# Designing a minibinder for pancreas/duodenum homeobox protein 1

The target was pancreas/duodenum homeobox protein 1 from Thermodesulfobacteriota, possibly a single domain of it.

Target sequence: MSNYHTVFNKELLLSVFPPERTDEFFEALFGGAEEGAYDIELSFVQGSEDQLEFSLDLLQRQGKCLVCSLTYGLPQVFSRHPIININKMVKELLLAVNKDSSTAKWKLNNTQEISKQKHSIPLIVTF

Starting binder: DPEIEEIFRRARDYLEEAYEKADGEKRFKLLILIHSLDYLRYLIKAGNTELAERVARRMIEILRQL

Here is the predicted structure of the unmutated complex.
Amino acid sequence: MSNYHTVFNKELLLSVFPPERTDEFFEALFGGAEEGAYDIELSFVQGSEDQLEFSLDLLQRQGKCLVCSLTYGLPQVFSRHPIININKMVKELLLAVNKDSSTAKWKLNNTQEISKQKHSIPLIVTF
Amino acid sequence: DPEIEEIFRRARDYLEEAYEKADGEKRFKLLILIHSLDYLRYLIKAGNTELAERVARRMIEILRQL
Repeated sequence: MSNYHTVFNKELLLSVFPPERTDEFFEALFGGAEEGAYDIELSFVQGSEDQLEFSLDLLQRQGKCLVCSLTYGLPQVFSRHPIININKMVKELLLAVNKDSSTAKWKLNNTQEISKQKHSIPLIVTF
Repeated sequence: DPEIEEIFRRARDYLEEAYEKADGEKRFKLLILIHSLDYLRYLIKAGNTELAERVARRMIEILRQL
């Protein structure tokens, strides 16, 4: 699987983490999906023989304030969150490259500010 | 503020104990509540009272469903 960019295309990544998941997260948190300040989008960064790097991209919604949303605390929140469900995401991503998720490990790294409108939470999968 | 931190610690301990005993939908709701509590603590420390109030109100609604 040396051509990870072909496998982890936009269609696959949207199927793994659809925009409805973000709405469910904000519904559970605020009681209304429209109260959320960002969209969450799964993207692929790079991969090697034993590691894949993805990103949970936090994309500022029109008229909202991403930097006001305290995204630097989200890795701890997302890691156990039943709606975000990193375990399910990792299982589906590894299945796409014929890898068994039962022996894989993952972690979320600290939130990085890419721009005022985009923050990134790296998802590192090791297998 | 040590009094506020102690309130959060006790609330979190209570939710974690309930989570350990729960199954099914109740278990998922308790896990949502634990994460919402952590987010609420973060919002209060940051002074974001408006969002903190919304999170707290939603948590109460979820608690009533248990």

Every structure and binding outcome below was computed from a model, not measured.

## The second helix and the third

Trial 1 put valine in place of the binder's Asp38, in its second helix, and glutamine in place of its loop residue Asn48. For predicted binding, the pair was highly beneficial. Asp38 had lacked a steady partner, whereas valine lay against the target's Gln76 and Val77; position 48 only grazed the target's Cys68 either way. A nonpolar side chain plausibly suited Val77 better than a carboxylate, though neither change was tested alone. The binder's Tyr42 also gained a hydrogen bond to the target's Gln76, while its Glu16 lost a salt bridge to the target's Arg80. This variant became the reference, the design on which further changes were made.

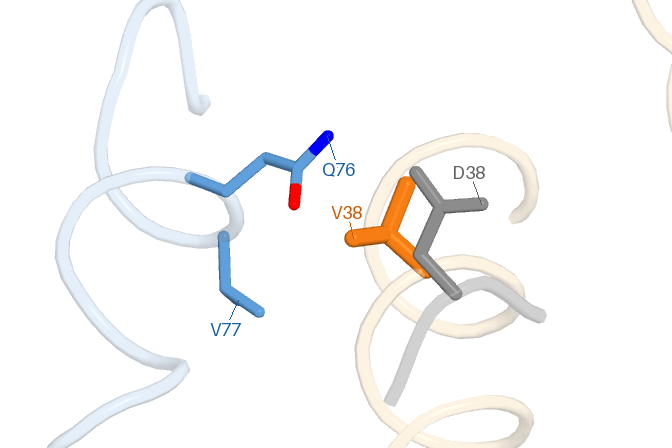
Valine in place of Asp38 beside the target's Gln76 and Val77, with the old side chain gray, the new one orange and target residues blue. These views use one predicted model apiece and draw its polar contacts as dashes; the discussion ignores those that don't recur across predictions.

Trial 2 put glutamate in place of Leu51 and tryptophan in place of Arg58, both in the binder's third helix. These seemed to hurt predicted binding badly, and the complex could not be modelled with confidence. Leu51 had rested on the target's Phe30. Arg58 had lain along target residues Leu29 to Gly31, holding Glu27 by a salt bridge and a backbone hydrogen bond. Tryptophan could not replace that charge pairing, and glutamate brought charge to an aromatic surface; either may have mattered. The reference stood.

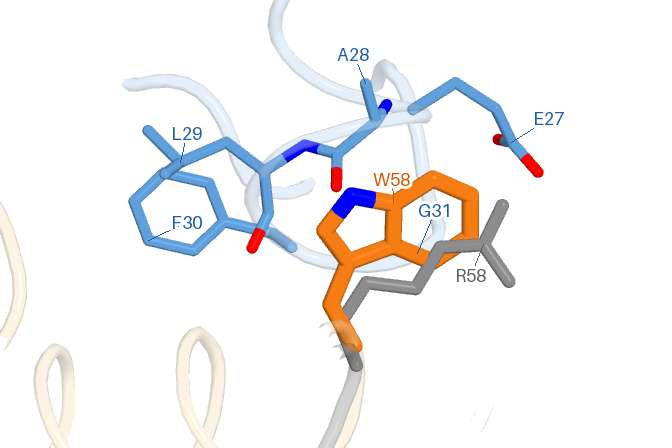
Tryptophan in place of Arg58 near target residues Glu27 to Gly31, with the variant laid onto the earlier design's pose.

## Along the second helix

Trial 3 put asparagine in place of the binder's Leu31. The change was predicted to enhance affinity. Both side chains touched the target's Pro82, and the binder's His35 gained a hydrogen bond to the backbone of the target's Ser79. A small amide may have suited the exposed backbone of this target loop better than leucine. The change was carried forward.

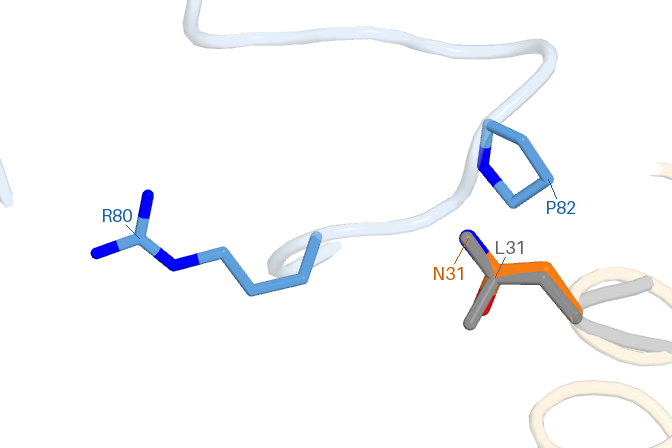
Asparagine in place of Leu31, with the target's Arg80 and Pro82.

Trial 4 put alanine in place of Ser36, phenylalanine in place of Tyr39 and lysine in place of Ile62, the last in the binder's third helix. This variant was predicted to bind far worse, with no reliable placement on the target. Tyr39 had nestled among the target's Leu29, Phe30, Leu74 and Val77 and hydrogen-bonded to the backbone of Ser69. Phenylalanine kept the ring but lacked the hydroxyl. Ser36 and Ile62 had only brushed the target's Ala28, and Ser36 its Leu29 too, but lysine might have disturbed the binder's own packing. No single cause could be assigned, and all were dropped.

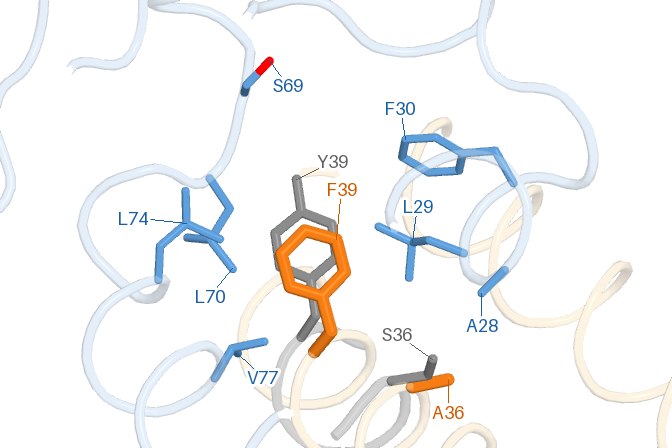
Phenylalanine in place of Tyr39 and alanine in place of Ser36, with target residues including Ala28, Leu29, Phe30 and Ser69.

Trial 5 put methionine in place of Ile32, tryptophan in place of Ser36 and asparagine in place of Tyr42, all in the binder's second helix. Together they appeared to leave predicted affinity much lower, and no trustworthy complex emerged. Ile32 had met the target's Ala28 and Ile83, while Tyr42 had covered its Gly73 and Gln76. Tryptophan may have been too bulky for the space serine occupied, but that was not isolated. The reference was retained.

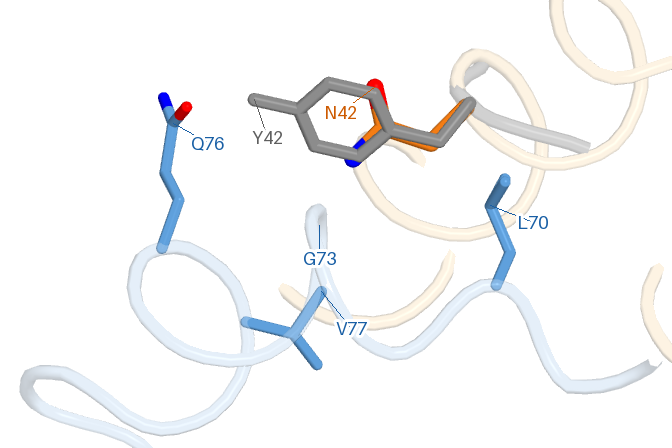
Asparagine in place of Tyr42 near the target's Leu70, Gly73, Gln76 and Val77, with the variant laid onto the earlier design's pose.

Trial 6 put lysine in place of Arg27 and leucine in place of Val38, in the same binder helix. As far as predicted binding went, they were about neutral. Position 27 had no lasting target contact with either residue. Leucine met the target's Gln76 and Val77 just as valine had, suggesting that either aliphatic side chain could cover this patch. Neither change was kept.

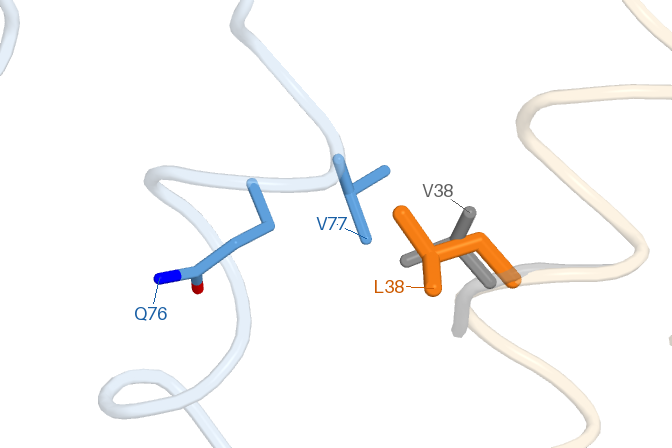
Leucine in place of Val38, with the target's Gln76 and Val77.

## Facing the target's Phe30 and Leu70

Trial 7 put arginine in place of Leu51, isoleucine in place of Val55 and threonine in place of Ile62, all in the binder's third helix. The set seemed very harmful to modelled binding. Arginine only skimmed the target's Phe30 and Ser69, isoleucine kept valine's contacts with its Leu29 and Phe30, and threonine lost a faint touch on its Ala28. The binder's Tyr39 also came away from the target's Phe30. Looser packing around that ring was a possible cause, and the reference stayed.

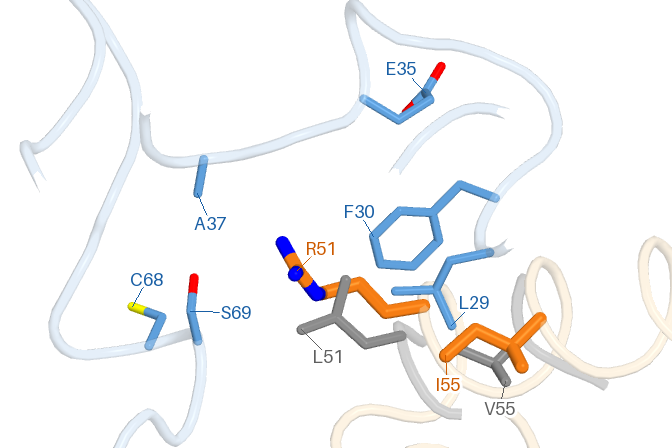
Arginine in place of Leu51 and isoleucine in place of Val55, with target residues including Leu29, Phe30 and Ser69.

Trial 8 put asparagine in place of Tyr42, in the binder's second helix, and arginine in place of Glu50, in its third. The prediction classed the pair as affinity-enhancing. Asparagine gave up tyrosine's packing and its hydrogen bond to the target's Gln76, only lightly touching target residues Leu70, Gly73 and Val77. Position 50, previously without a steady partner, formed a salt bridge with the target's Glu35. Reversing the charge near that acid may have helped, although the credit could not be divided. Both changes entered the reference, which also suggested that Asn42 alone had not caused the loss in trial 5.

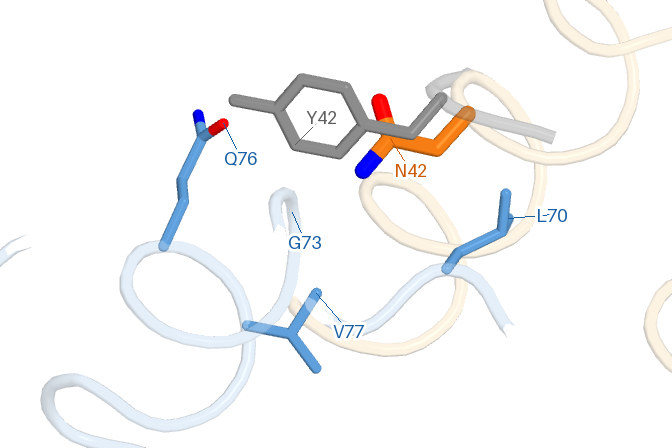
Asparagine in place of Tyr42, with the target's Leu70, Gly73, Gln76 and Val77.

Trial 9 put valine in place of Phe28 and aspartate in place of Tyr39, in the binder's second helix. The variant's interface was predicted to bind much worse, and its position was uncertain. Phe28 had leaned on the target's Pro82, and Tyr39 had filled the space among its Leu29, Phe30, Leu70, Leu74 and Val77. A short, charged aspartate would probably leave that hydrophobic pocket unfilled and be costly to bury, though the smaller valine may have contributed. Both were discarded.

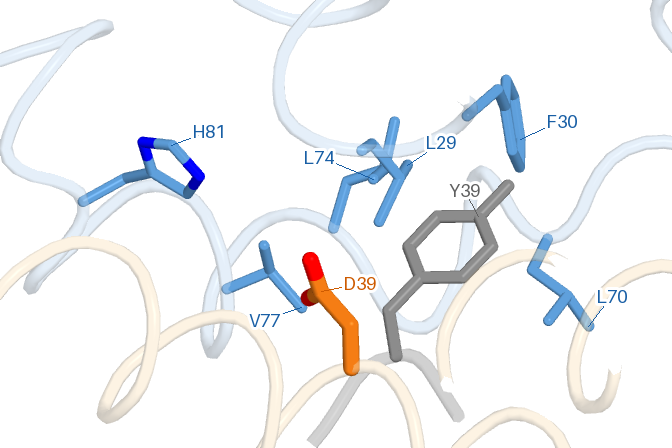
Aspartate in place of Tyr39, with target residues including Leu29, Phe30, Leu74 and Val77.

Trial 10 put proline in place of Ile32 and isoleucine in place of Ala46, again in the binder's second helix. These appeared to lower computed affinity sharply, leaving no dependable model of the complex. Ile32 had sat against the target's Ala28 and Ile83, whereas Ala46 had scarcely reached its Leu70. Proline lacks the backbone NH needed for helical hydrogen bonding, so distortion of the helix was a likely, unproven explanation. The reference was unchanged.

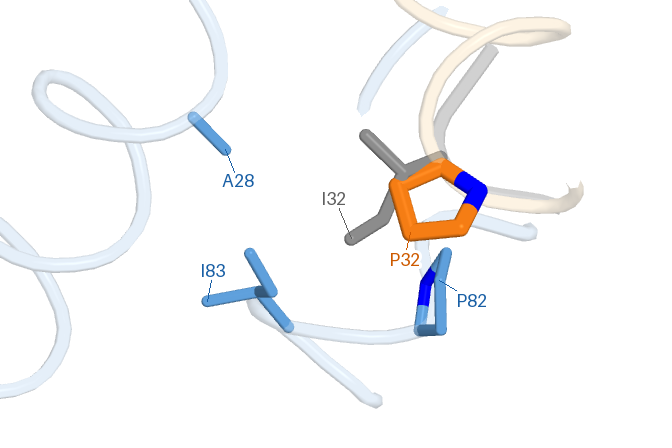
Proline in place of Ile32, with the target's Ala28, Pro82 and Ile83.

Trial 11 put phenylalanine in place of the binder's Leu43. For predicted binding, this was strongly detrimental. The ring kept leucine's contact with the target's Leu70 and reached its Phe30 as well. However, the binder's Tyr39 lost the target's Phe30, Val38 lost the target's Gln76, and His35 lost its bond to the target's Ser79 backbone. The extra bulk probably displaced the helix, at a cost that new contacts did not repay. The change was rejected.

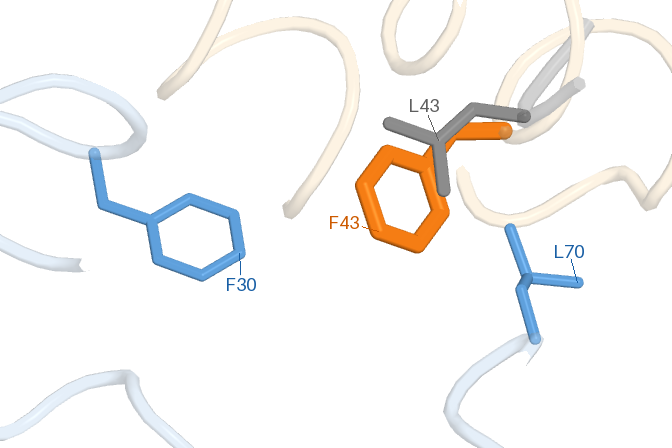
Phenylalanine in place of Leu43, with the target's Phe30 and Leu70.

## The central pocket and its edges

Trial 12 put glutamine in place of His35 and alanine in place of Leu43, in the binder's second helix, and glutamate in place of its loop residue Gln48. The combination seemed to help predicted binding. Gln35 kept the target's Arg80 and His81 but lost Val77 and the Ser79 hydrogen bond. Ala43 hardly reached the target's Leu70, which Glu48 now lay against, whereas Gln48 had bonded to the target's Cys68 backbone. The binder's Glu16 regained its salt bridge to the target's Arg80, while Arg50 lost its own to the target's Glu35. These exchanges did not clearly explain the gain, though less bulk at 43 may have eased the fit. All three changes were carried forward.

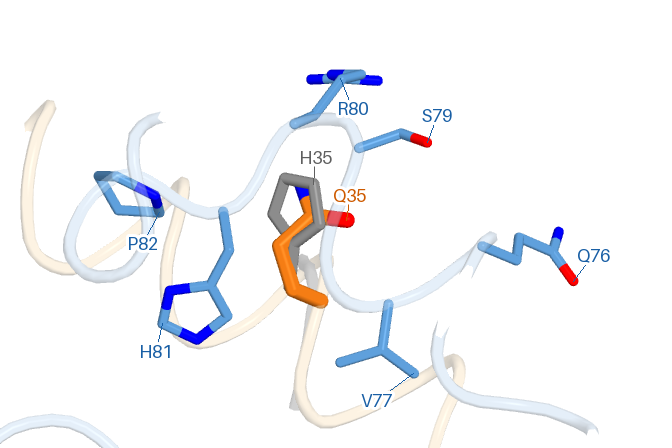
Glutamine in place of His35, with target residues including Val77, Ser79, Arg80 and His81.

Trial 13 put leucine in place of both Gln35 and Tyr39 in the binder. The pair was predicted to reduce affinity. Leu35 added contact with the target's Val77. Leu39 kept the target's Leu29 and Val77 but lost Phe30, Leu70, Leu74 and the hydrogen bond to Ser69. Hydrophobicity alone was apparently insufficient, and the pocket probably needed a ring's reach. The reference held.

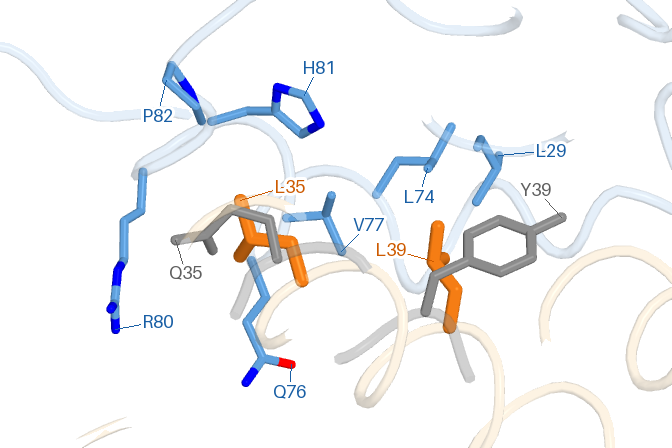
Leucine in place of Tyr39 and of Gln35, with target residues including Leu29, Leu74, Val77 and His81.

Trial 14 put phenylalanine in place of the binder's Tyr39 and isoleucine in place of its Leu51. This variant was predicted to bind much like the reference. Phenylalanine preserved the pocket contacts without the bond to the target's Ser69, and isoleucine kept the target's Leu70 but not its Phe30. The ring thus seemed more important than the hydroxyl, which turned suspicion in trial 4 toward the other changes. Neither change was adopted.

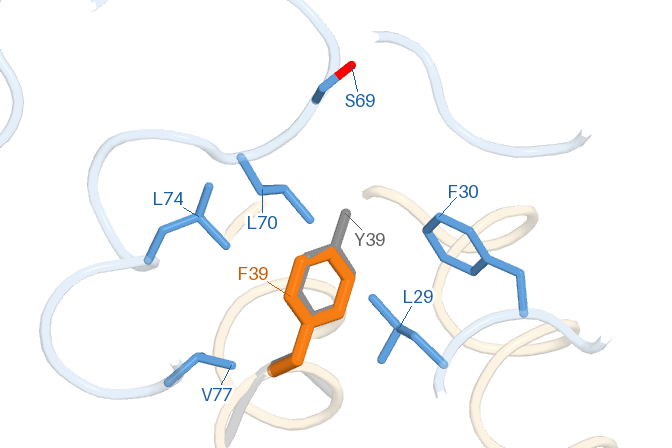
Phenylalanine in place of Tyr39, with the target's Leu29, Phe30, Ser69, Leu70, Leu74 and Val77.

## The third helix and the rim

Trial 15 put glutamine in place of the binder's Leu51. It appeared to leave predicted affinity about where it was. Packing on the target's Phe30 and Leu70 gave way to a hydrogen bond with its Cys68 backbone, perhaps an even trade. Position 51 therefore did not seem to require a hydrophobic residue. The reference kept leucine.

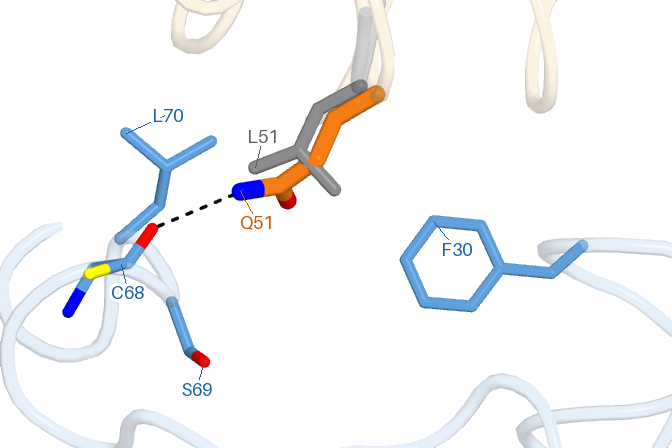
Glutamine in place of Leu51, with the target's Phe30, Cys68, Ser69 and Leu70.

Trial 16 put tyrosine in place of Phe28 and leucine in place of Ala46, in the binder's second helix, and threonine in place of Arg58, in its third. For predicted binding, the set was roughly neutral. Tyr28 kept the target's Pro82 but lost Ile83, and Leu46 made fuller contact with its Leu70. Threonine still lay on the target's Leu29 and Phe30, exchanging a backbone hydrogen bond at Glu27 for bonds at Phe30 and Gly31. Gains and losses may have cancelled, and none of the changes was kept.

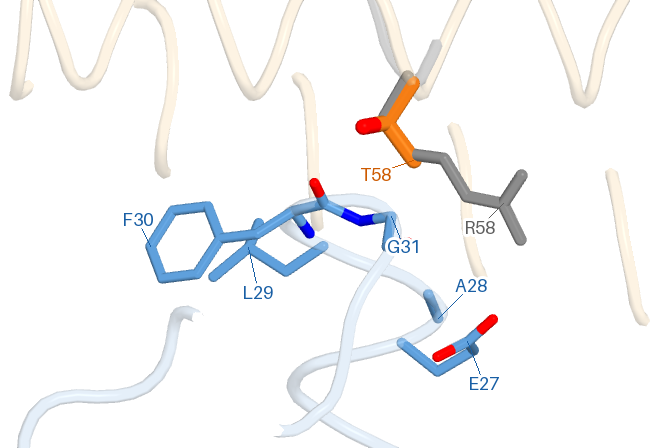
Threonine in place of Arg58, with target residues Glu27 to Gly31.

## What the target asks of a binder

The best design came from trial 12 and carried Asn31, Gln35, Val38, Asn42, Ala43, Glu48 and Arg50. It was predicted to bind far better than the starting binder, through a confidently modelled interface.

Final binder: DPEIEEIFRRARDYLEEAYEKADGEKRFKLNILIQSLVYLRNAIKAGETRLAERVARRMIEILRQL

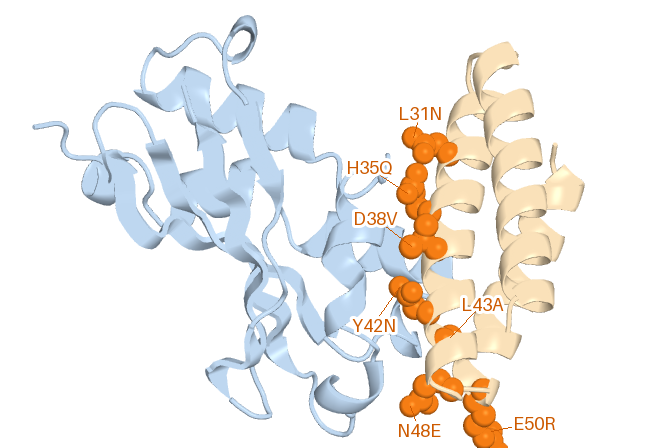
The whole final complex, with the target pale blue, the binder pale orange and side chains that differ from the start as orange spheres.

The predictions favored an aromatic ring at binder position 39, in the pocket formed by the target's Leu29, Phe30, Leu70, Leu74 and Val77, with an aliphatic side chain at 38 against its Gln76 and Val77. At the target's Arg80 to Ile83 loop, they favored asparagine over leucine at 31, with Gln35 nearby and hydrophobic support from Phe28 and Ile32. In the binder's third helix, Val55 covered the target's Leu29 and Phe30, Arg54 paired with its Glu35, and arginine or threonine at 58 hydrogen-bonded to its backbone. Position 51 accepted leucine, isoleucine or glutamine.

The clearest thing to avoid was a bulky ring at binder position 43. The predictions also disfavored variants with a nonaromatic residue at 39, a charge at 51, proline at 32, or changes at 36 or 62, although each of these was tested only alongside other changes.